A minibinder against an actinomycete tetratricopeptide repeat protein

The surface our binder covered was a mostly helical, largely hydrophobic stretch of a tetratricopeptide repeat protein from Actinomycetes, with arginines along its edge. None of the binders here was made or assayed; every structure and outcome is a prediction.

The target sequence: MAIHTAADEYRLAKFHFESKAYSDAARMLEGVLTEEPANLAVRLLLARSYYHSAQLSRAEAELRRILDAAPAEDYARLMLGRTLERQGRPEEARPHLRLTAAMTGEDI

The starting binder, 83 residues long: PKFSFRQKIEILLAAYEENRREMAAFIAAGQAPKDPAKLNAYEIEERIAILLLPVYTTRLIAFIAAGGSGDDVEEEEEEAEEI

Predicted starting complex, target first:
């Protein structure tokens, strides 16, 4: 019985994310990562879900895992900087935000 | 604005050099013992810039090998700017 494949679960998680049900999206994406632990797109959406549901330490952990595997993922680095800022750690955020701005040409 | 592969490398090198100048001035002004967290931030930024340079260089080489030009902008899927 093919009730929930990883792809089906990811699609439903995206629906929850787009509906701003971020805690629900996060729970589903954790399940998807059990099946696809190396899928960075899934991990990024999980980090975004944690960020928007104020689970900032969990967001930070996932973003660091993304950057360990893909150091030049500019969006993940921007999010890491933003996550650290929300945690009240501006000096730790600074290197990530400065390099992201330099690489994208966007202000912080 | 989007940057070409070559421009991204130039920007990264400029950011690396600026960070090194700022760190050297910070140390020369005697600030490092007074604000070790900021010294650490300069050191982390330097390490990240060093890490990124070969990644961007490898991307440029791969893109040229596939028939591109270092002056081309990589086509990217448009993403939401929301975090």
């Amino acid at each position: 019985m093919a009730i929930h494949t990883a792809a089906d679960e990811y699609r439903l998680a995206k629906f929850h994310f787009e509906s701003k049900a971020y805690s629900d999206a996060a729970r589903m994406l954790e399940g998807v990562l059990t099946e696809e632990p190396a899928n960075l797109a899934v991990r990024l959406l999980l980090a975004r879900s944690y960020y928007h549901s104020a689970q900032l330490s969990r967001a930070e952990a996932e973003l660091r895992r993304i950057l360990d595997a893909a150091p030049a993922e500019d969006y993940a680095r921007l999010m890491l900087g933003r996550t650290l800022e929300r945690q009240g750690r501006p000096e730790e955020a600074r290197p990530h935000l400065r390099l992201t701005a330099a690489m994208t040409g966007e202000d912080i | 604005p989007k940057f070409s592969f070559r421009q991204k490398i130039e920007i990264l090198l400029a950011a690396y050099e600026e960070n090194r100048r700022e760190m050297a001035a910070f140390i020369a002004a005697g600030q490092a013992p007074k604000d070790p967290a900021k010294l650490n931030a300069y050191e982390i930024e330097e390490r990240i810039a060093i890490l990124l340079l070969p990644v961007y260089t490898t991307r440029l080489i791969a893109f040229i090998a596939a028939g591109g030009s270092g002056d081309d902008v990589e086509e990217e899927e448009e993403e939401a700017e929301e975090i």

At the outset, the binder's Phe3 and first helix gathered around target Met103. Its second helix ran across target Pro95, Leu99, Pro71 and Ala72, while its Glu22 and Glu45 paired with target Arg98. Its last residue, Ile83, rested among target Tyr51, Leu78, Met79 and Arg82. This design was the first lead, and every edit was made to the binder, always on the current lead.

Variant 1. With Phe3 to Tyr and Leu12 to Val, the binder was predicted to hold the target less tightly than the current lead. In the opening loop, Tyr3 kept target Met103 and Gly105 but lost Thr104. In the first helix, the smaller Val12 still reached Met103. Either edit may have loosened the fit.

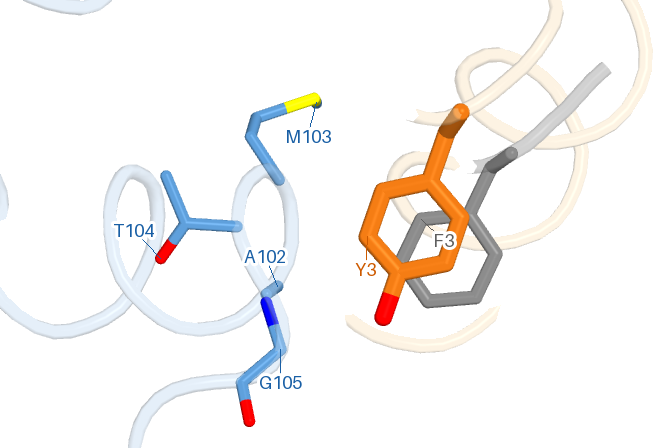
Phe3 to Tyr near target Met103, Thr104 and Gly105, with the old side chain gray, the new one orange and target residues blue. Only one of the repeated predictions is pictured each time, with dashes for its possible hydrogen bonds; the description keeps to bonds found in a majority of the models.

Variant 2. Tyr42 to His, Leu53 to Ile and Glu81 to Pro gave a stronger predicted binder, and all three were carried forward. The two second-helix positions had no steady target contact before or after. In the tail, where Glu81 had none either, Pro81 lay against target Arg48 and made a backbone hydrogen bond to target Tyr75. Binder Glu82 also gained a backbone hydrogen bond to Arg48. Proline may have steadied the tail, though it was not tried alone.

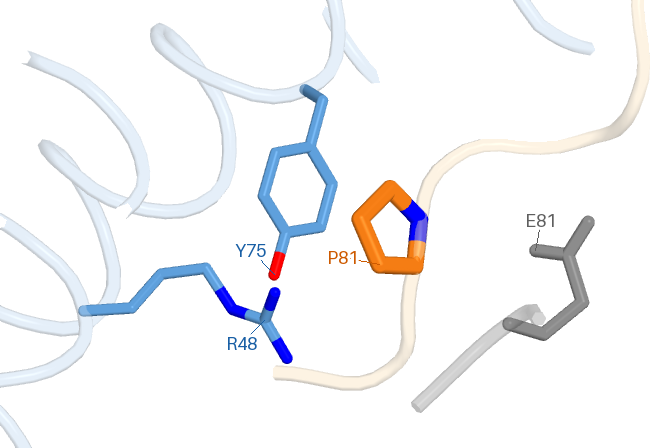
Glu81 to Pro beside target Arg48 and Tyr75, with the old binder laid onto the new pose.

Variant 3. For Phe3 to Leu, the expected effect on affinity was severely detrimental. The ring had spanned target Met103, Thr104 and Gly105, whereas leucine reached only Met103. Being hydrophobic was apparently not enough here.

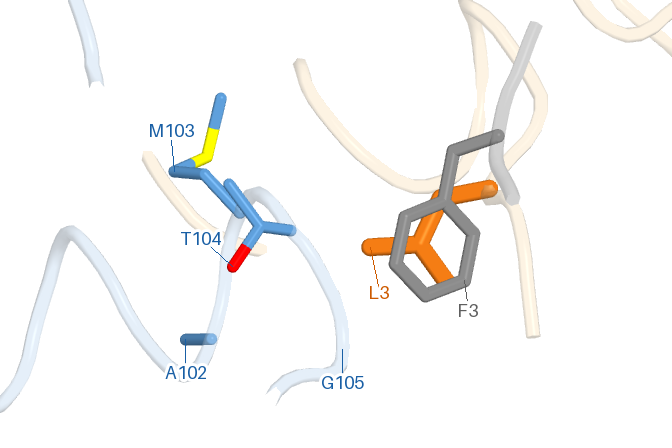
Phe3 to Leu beside target Met103, Thr104 and Gly105.

Variant 4. A binder carrying Lys2 to Arg, Leu51 to Lys and Pro81 to Ile was modelled as binding less tightly. Arg2 lost a faint touch on target Thr104, and Lys51 only grazed target Asp68 and Pro71, where leucine had sat firmly on Pro71. Ile81 leaned on target Tyr75 but gave up both the hydrogen bond and target Arg48.

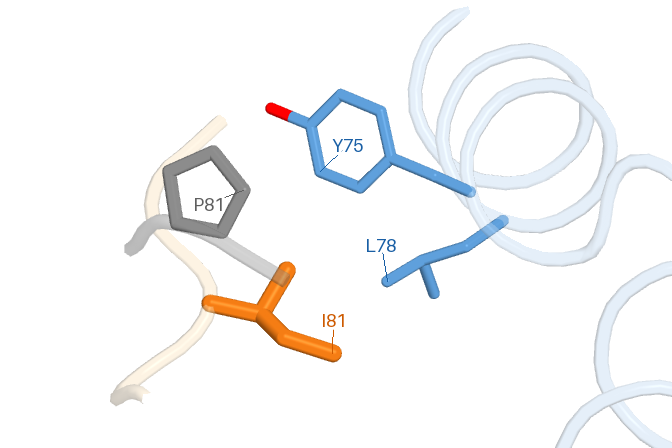
Pro81 to Ile near target Tyr75 and Leu78, with the old binder laid onto the new pose.

Variant 5. Lys2 to Glu with Ala41 to Leu, set against the current lead, made a far weaker predicted binder, with no reliable placement on the target. Lys2 had been peripheral, but Ala41, in the second helix, had sat directly on target Pro95. Leucine may have been too bulky there.

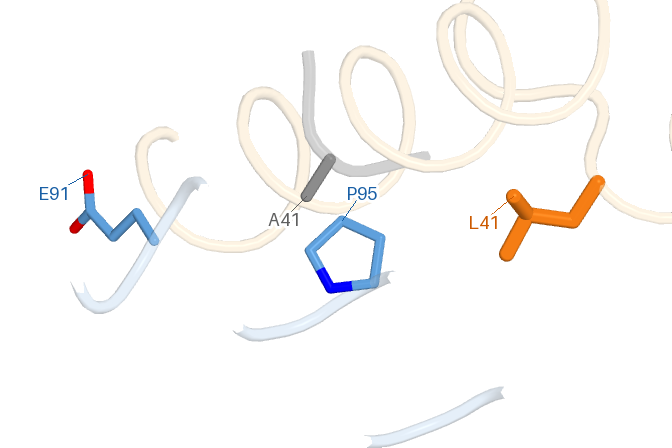
Ala41 to Leu near target Glu91 and Pro95, with the variant laid onto the earlier pose.

Variant 6. The computed effect of Asp35 to Leu and Leu52 to Tyr was strongly detrimental, and the binding arrangement became uncertain. Asp35, in a loop, had lacked a steady partner, while Leu52 had fitted against target Pro71 and Ala72. Disturbing that fit seemed the likelier cause.

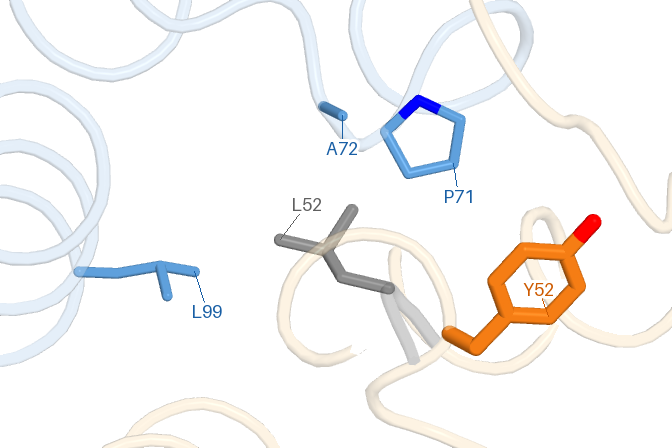
Leu52 to Tyr near target Pro71, Ala72 and Leu99.

Variant 7. With Leu12 to Tyr, Asp35 to Arg and Ile48 to Met, predicted binding was much looser, and no dependable complex emerged. Leu12 had touched target Met103, and Ile48 target Arg77 and Leu99. Two packed side chains changed shape at once, so the blame could not be assigned.

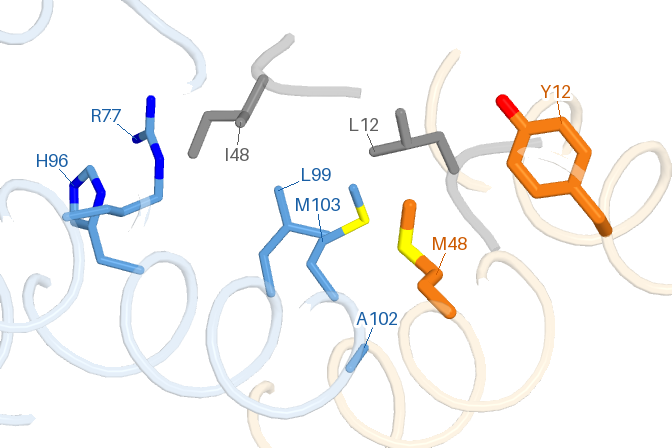
Ile48 to Met and Leu12 to Tyr near target Arg77, Leu99 and Met103, with the variant laid onto the earlier pose.

Variant 8. Phe3 to Trp, Glu18 to Tyr and Pro81 to Tyr yielded a far weaker predicted binder that could not be placed with confidence. Glu18, in the first helix, had merely brushed target Arg98. The other edits put larger rings at established contacts, by target Met103 and Tyr75, perhaps crowding them.

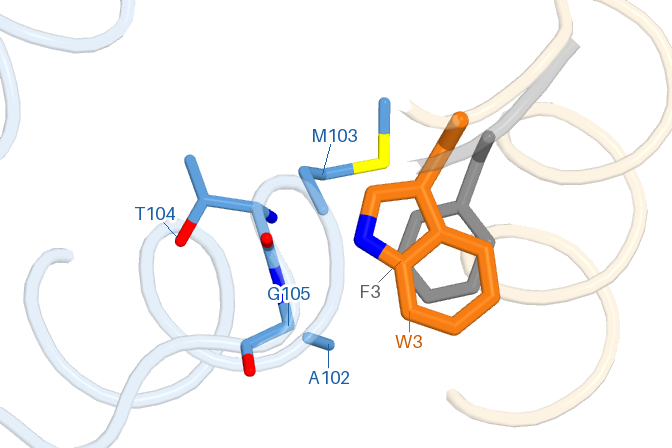
Phe3 to Trp near target Met103, Thr104 and Gly105, with the variant laid onto the earlier pose.

Variant 9. Ile44 to Arg and Arg59 to Met were expected to harm affinity. Ile44 had rested on target Pro95; arginine instead formed a salt bridge with target Asp68, close to the like-charged Arg64. Met59 lost a glancing contact with target Ala72. The binder shifted, and its Phe3, Lys8 and Ile11 left target Met103. The new ion pair apparently did not repay the lost packing.

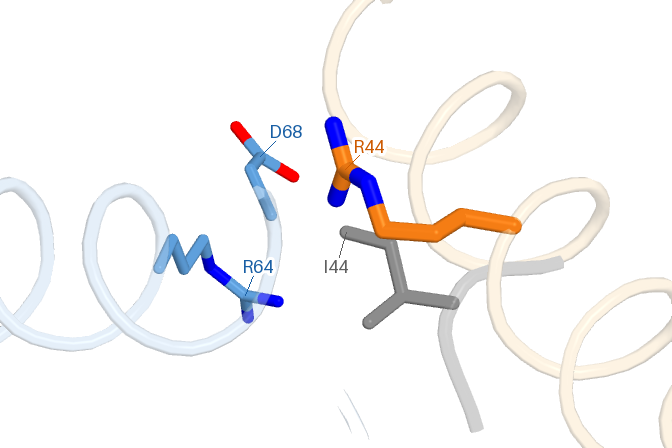
Ile44 to Arg near target Arg64 and Asp68, with the old binder laid onto the new pose.

Variant 10. The binder with Glu45 to Ile, Leu52 to Ile and Ala80 to Leu was predicted to bind far less tightly, its position left in doubt. Isoleucine could not reproduce Glu45's salt bridge to target Arg98. The other edits reshaped contacts with target Pro71, Ala72 and Tyr75, so the lost charge was only one suspect.

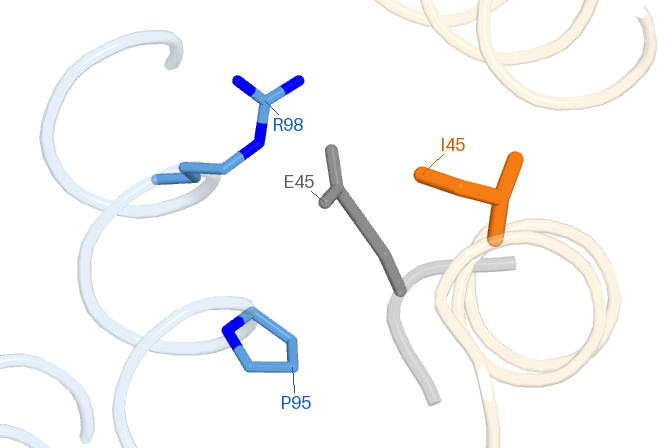
Glu45 to Ile near target Pro95 and Arg98, with the variant laid onto the earlier pose.

Variant 11. Glu18 to Arg, Ile48 to Leu and Val55 to Lys produced a much weaker modelled binder without a trustworthy pose. Glu18 and Val55 had only skimmed target Arg98 and Ala72, whereas Ile48 had nestled against target Arg77 and Leu99.

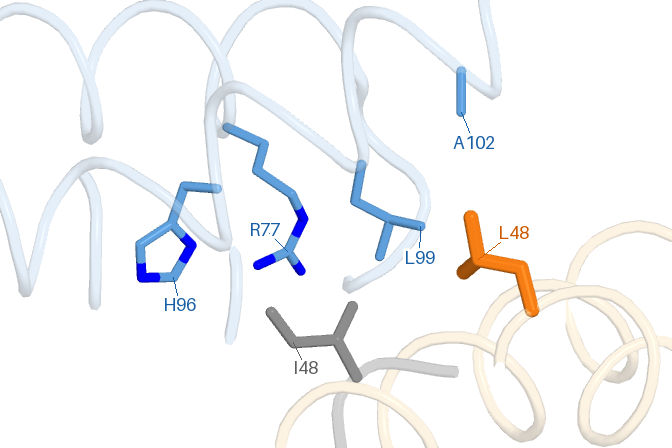
Ile48 to Leu near target Arg77 and Leu99, with the variant laid onto the earlier pose.

Variant 12. For Ile48 to Leu alone, the predicted effect was severely detrimental, again with no reliable pose. This edit could therefore have accounted for the previous result. Leucine matches isoleucine in size but branches farther from the backbone, suggesting that the space by target Arg77 and Leu99 selected for shape.

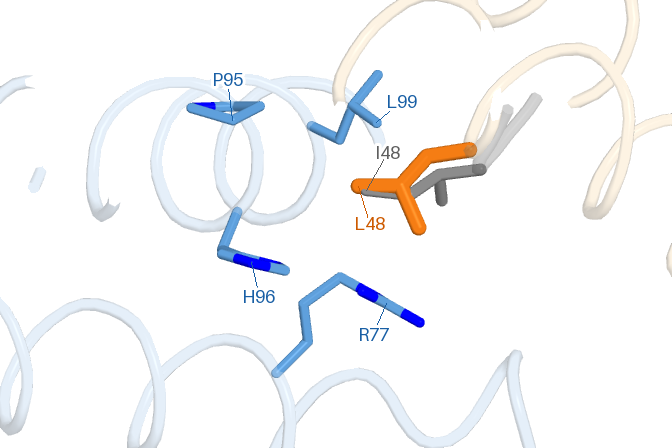
Ile48 to Leu among target Arg77, Pro95, His96 and Leu99.

Variant 13. With Ala49 to Ile, the binder was predicted to grip more tightly, and it became the current lead. From the second helix, alanine had scarcely reached target Leu99; isoleucine settled against it, probably filling a hydrophobic gap. Binder Ile44 also picked up target Glu92.

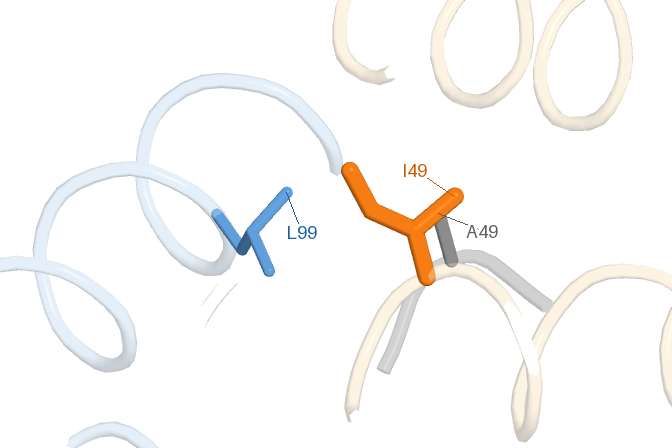
Ala49 to Ile beside target Leu99.

Variant 14. Phe3 to Tyr with Glu45 to Asp gave a weaker predicted binder. Tyr3 matched the current lead's contacts with target Met103 and Gly105. The shorter Asp45 kept target Pro95 but lost Leu99 and the salt bridge to Arg98, hinting that reach mattered as well as charge.

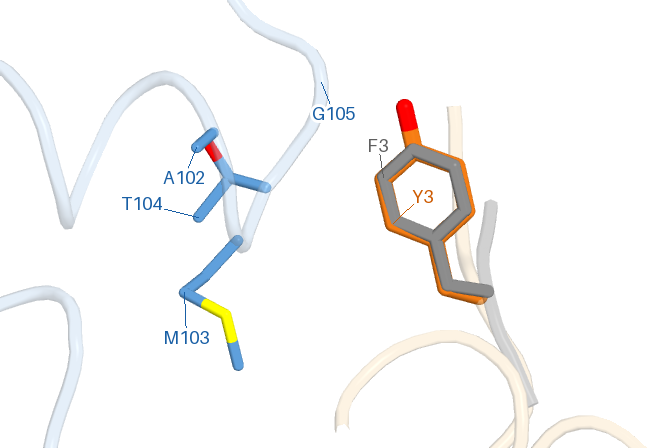
Phe3 to Tyr beside target Ala102, Met103, Thr104 and Gly105.

Variant 15. From Arg59 to Lys and Ala80 to Leu, no real effect on affinity was expected, and neither was kept. Position 59 still grazed target Ala72. In the tail, Leu80 added target Asp74, Thr104 and Glu106 to alanine's contact with Tyr75. Binder Glu18, however, lost a salt bridge to target Arg98, possibly offsetting any gain.

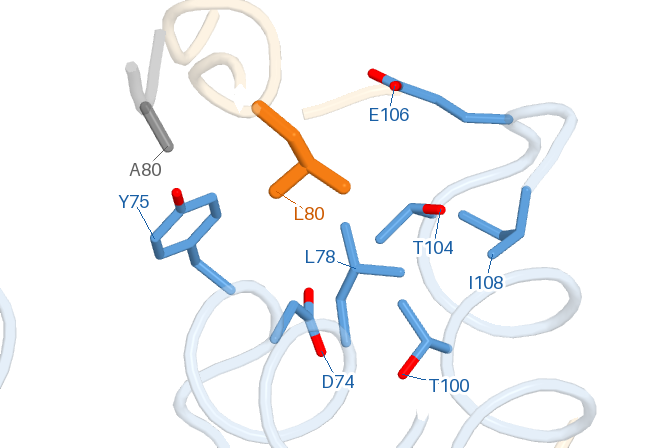
Ala80 to Leu near target Asp74, Tyr75, Thr104 and Glu106.

Variant 16. The binder with Lys38 to Arg and Leu51 to Glu was computed to bind more tightly, and both edits were kept. Neither second-helix position had a steady contact in the preceding lead. Arg38 now formed a salt bridge with target Glu91 and lay along target Arg94 despite their like charges, while Glu51 rested on target Pro71. Either could have supplied the gain, which came despite some lost contacts elsewhere.

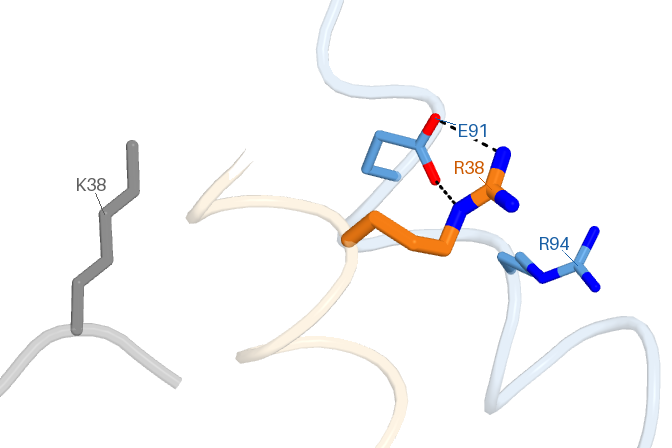
Lys38 to Arg beside target Glu91 and Arg94, with the old binder laid onto the new pose.

Variant 17. Ala41 to Ser with Glu82 to Pro made a roughly equivalent predicted binder, so the current lead stood. Ser41 traded target Pro95 for Glu91, hydrogen bonding to its backbone. Pro82 made backbone hydrogen bonds to target Arg48 and Tyr75, which glutamate had only brushed. Meanwhile binder Ile48 lost target Arg77 and binder Ile83 lost Tyr75, so the changes perhaps cancelled.

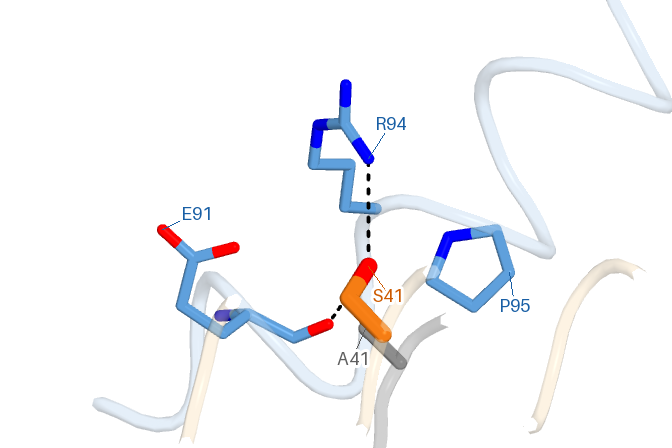
Ala41 to Ser near target Glu91, Arg94 and Pro95.

Variant 18. His42 to Tyr and Ala80 to Leu had no appreciable predicted effect on affinity, and were set aside. Tyr42 just reached target Arg94, where histidine had no steady partner. Leu80 spread from target Tyr75 onto Asp74, Leu78 and Thr104. The contacts did not explain why this brought no gain.

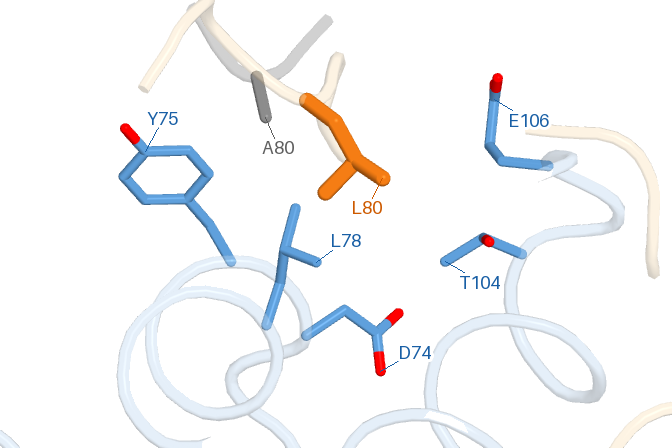
Ala80 to Leu near target Asp74, Tyr75, Leu78 and Thr104.

The best design was thus variant 16, with a confidently modelled interface and far stronger predicted binding than the start. It carried Lys38 to Arg, Tyr42 to His, Ala49 to Ile, Leu51 to Glu, Leu53 to Ile and Glu81 to Pro.

Its sequence: PKFSFRQKIEILLAAYEENRREMAAFIAAGQAPKDPARLNAHEIEERIIIELIPVYTTRLIAFIAAGGSGDDVEEEEEEAPEI

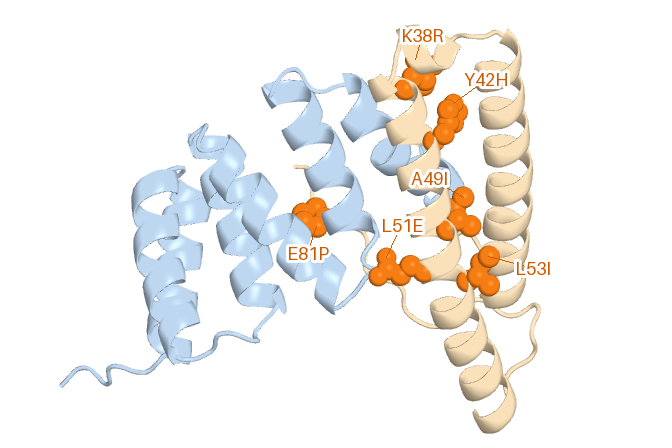
The final complex, with the target pale blue, the binder pale orange and side chains that differ from the start as orange spheres.

What did this target want? The predictions most clearly favored phenylalanine at binder position 3, over target Met103, and isoleucines at binder positions 48 and 49, against target Leu99. Leucine was a poor substitute at both 3 and 48.

With less certainty, since these edits came in groups, they favored a small residue at binder position 41 and isoleucine at 44 by target Pro95, and leucine at 52 and glutamate at 51 by target Pro71. They also favored long charged side chains, binder Glu45 for target Arg98 and binder Arg38 for target Glu91, with binder Pro81 holding the tail by target Arg48 and Tyr75.

The things to avoid, by these predictions, were added bulk at contacts that already fitted, shortening or neutralizing binder Glu45, and trading hydrophobic packing for an ion pair that displaced the binder.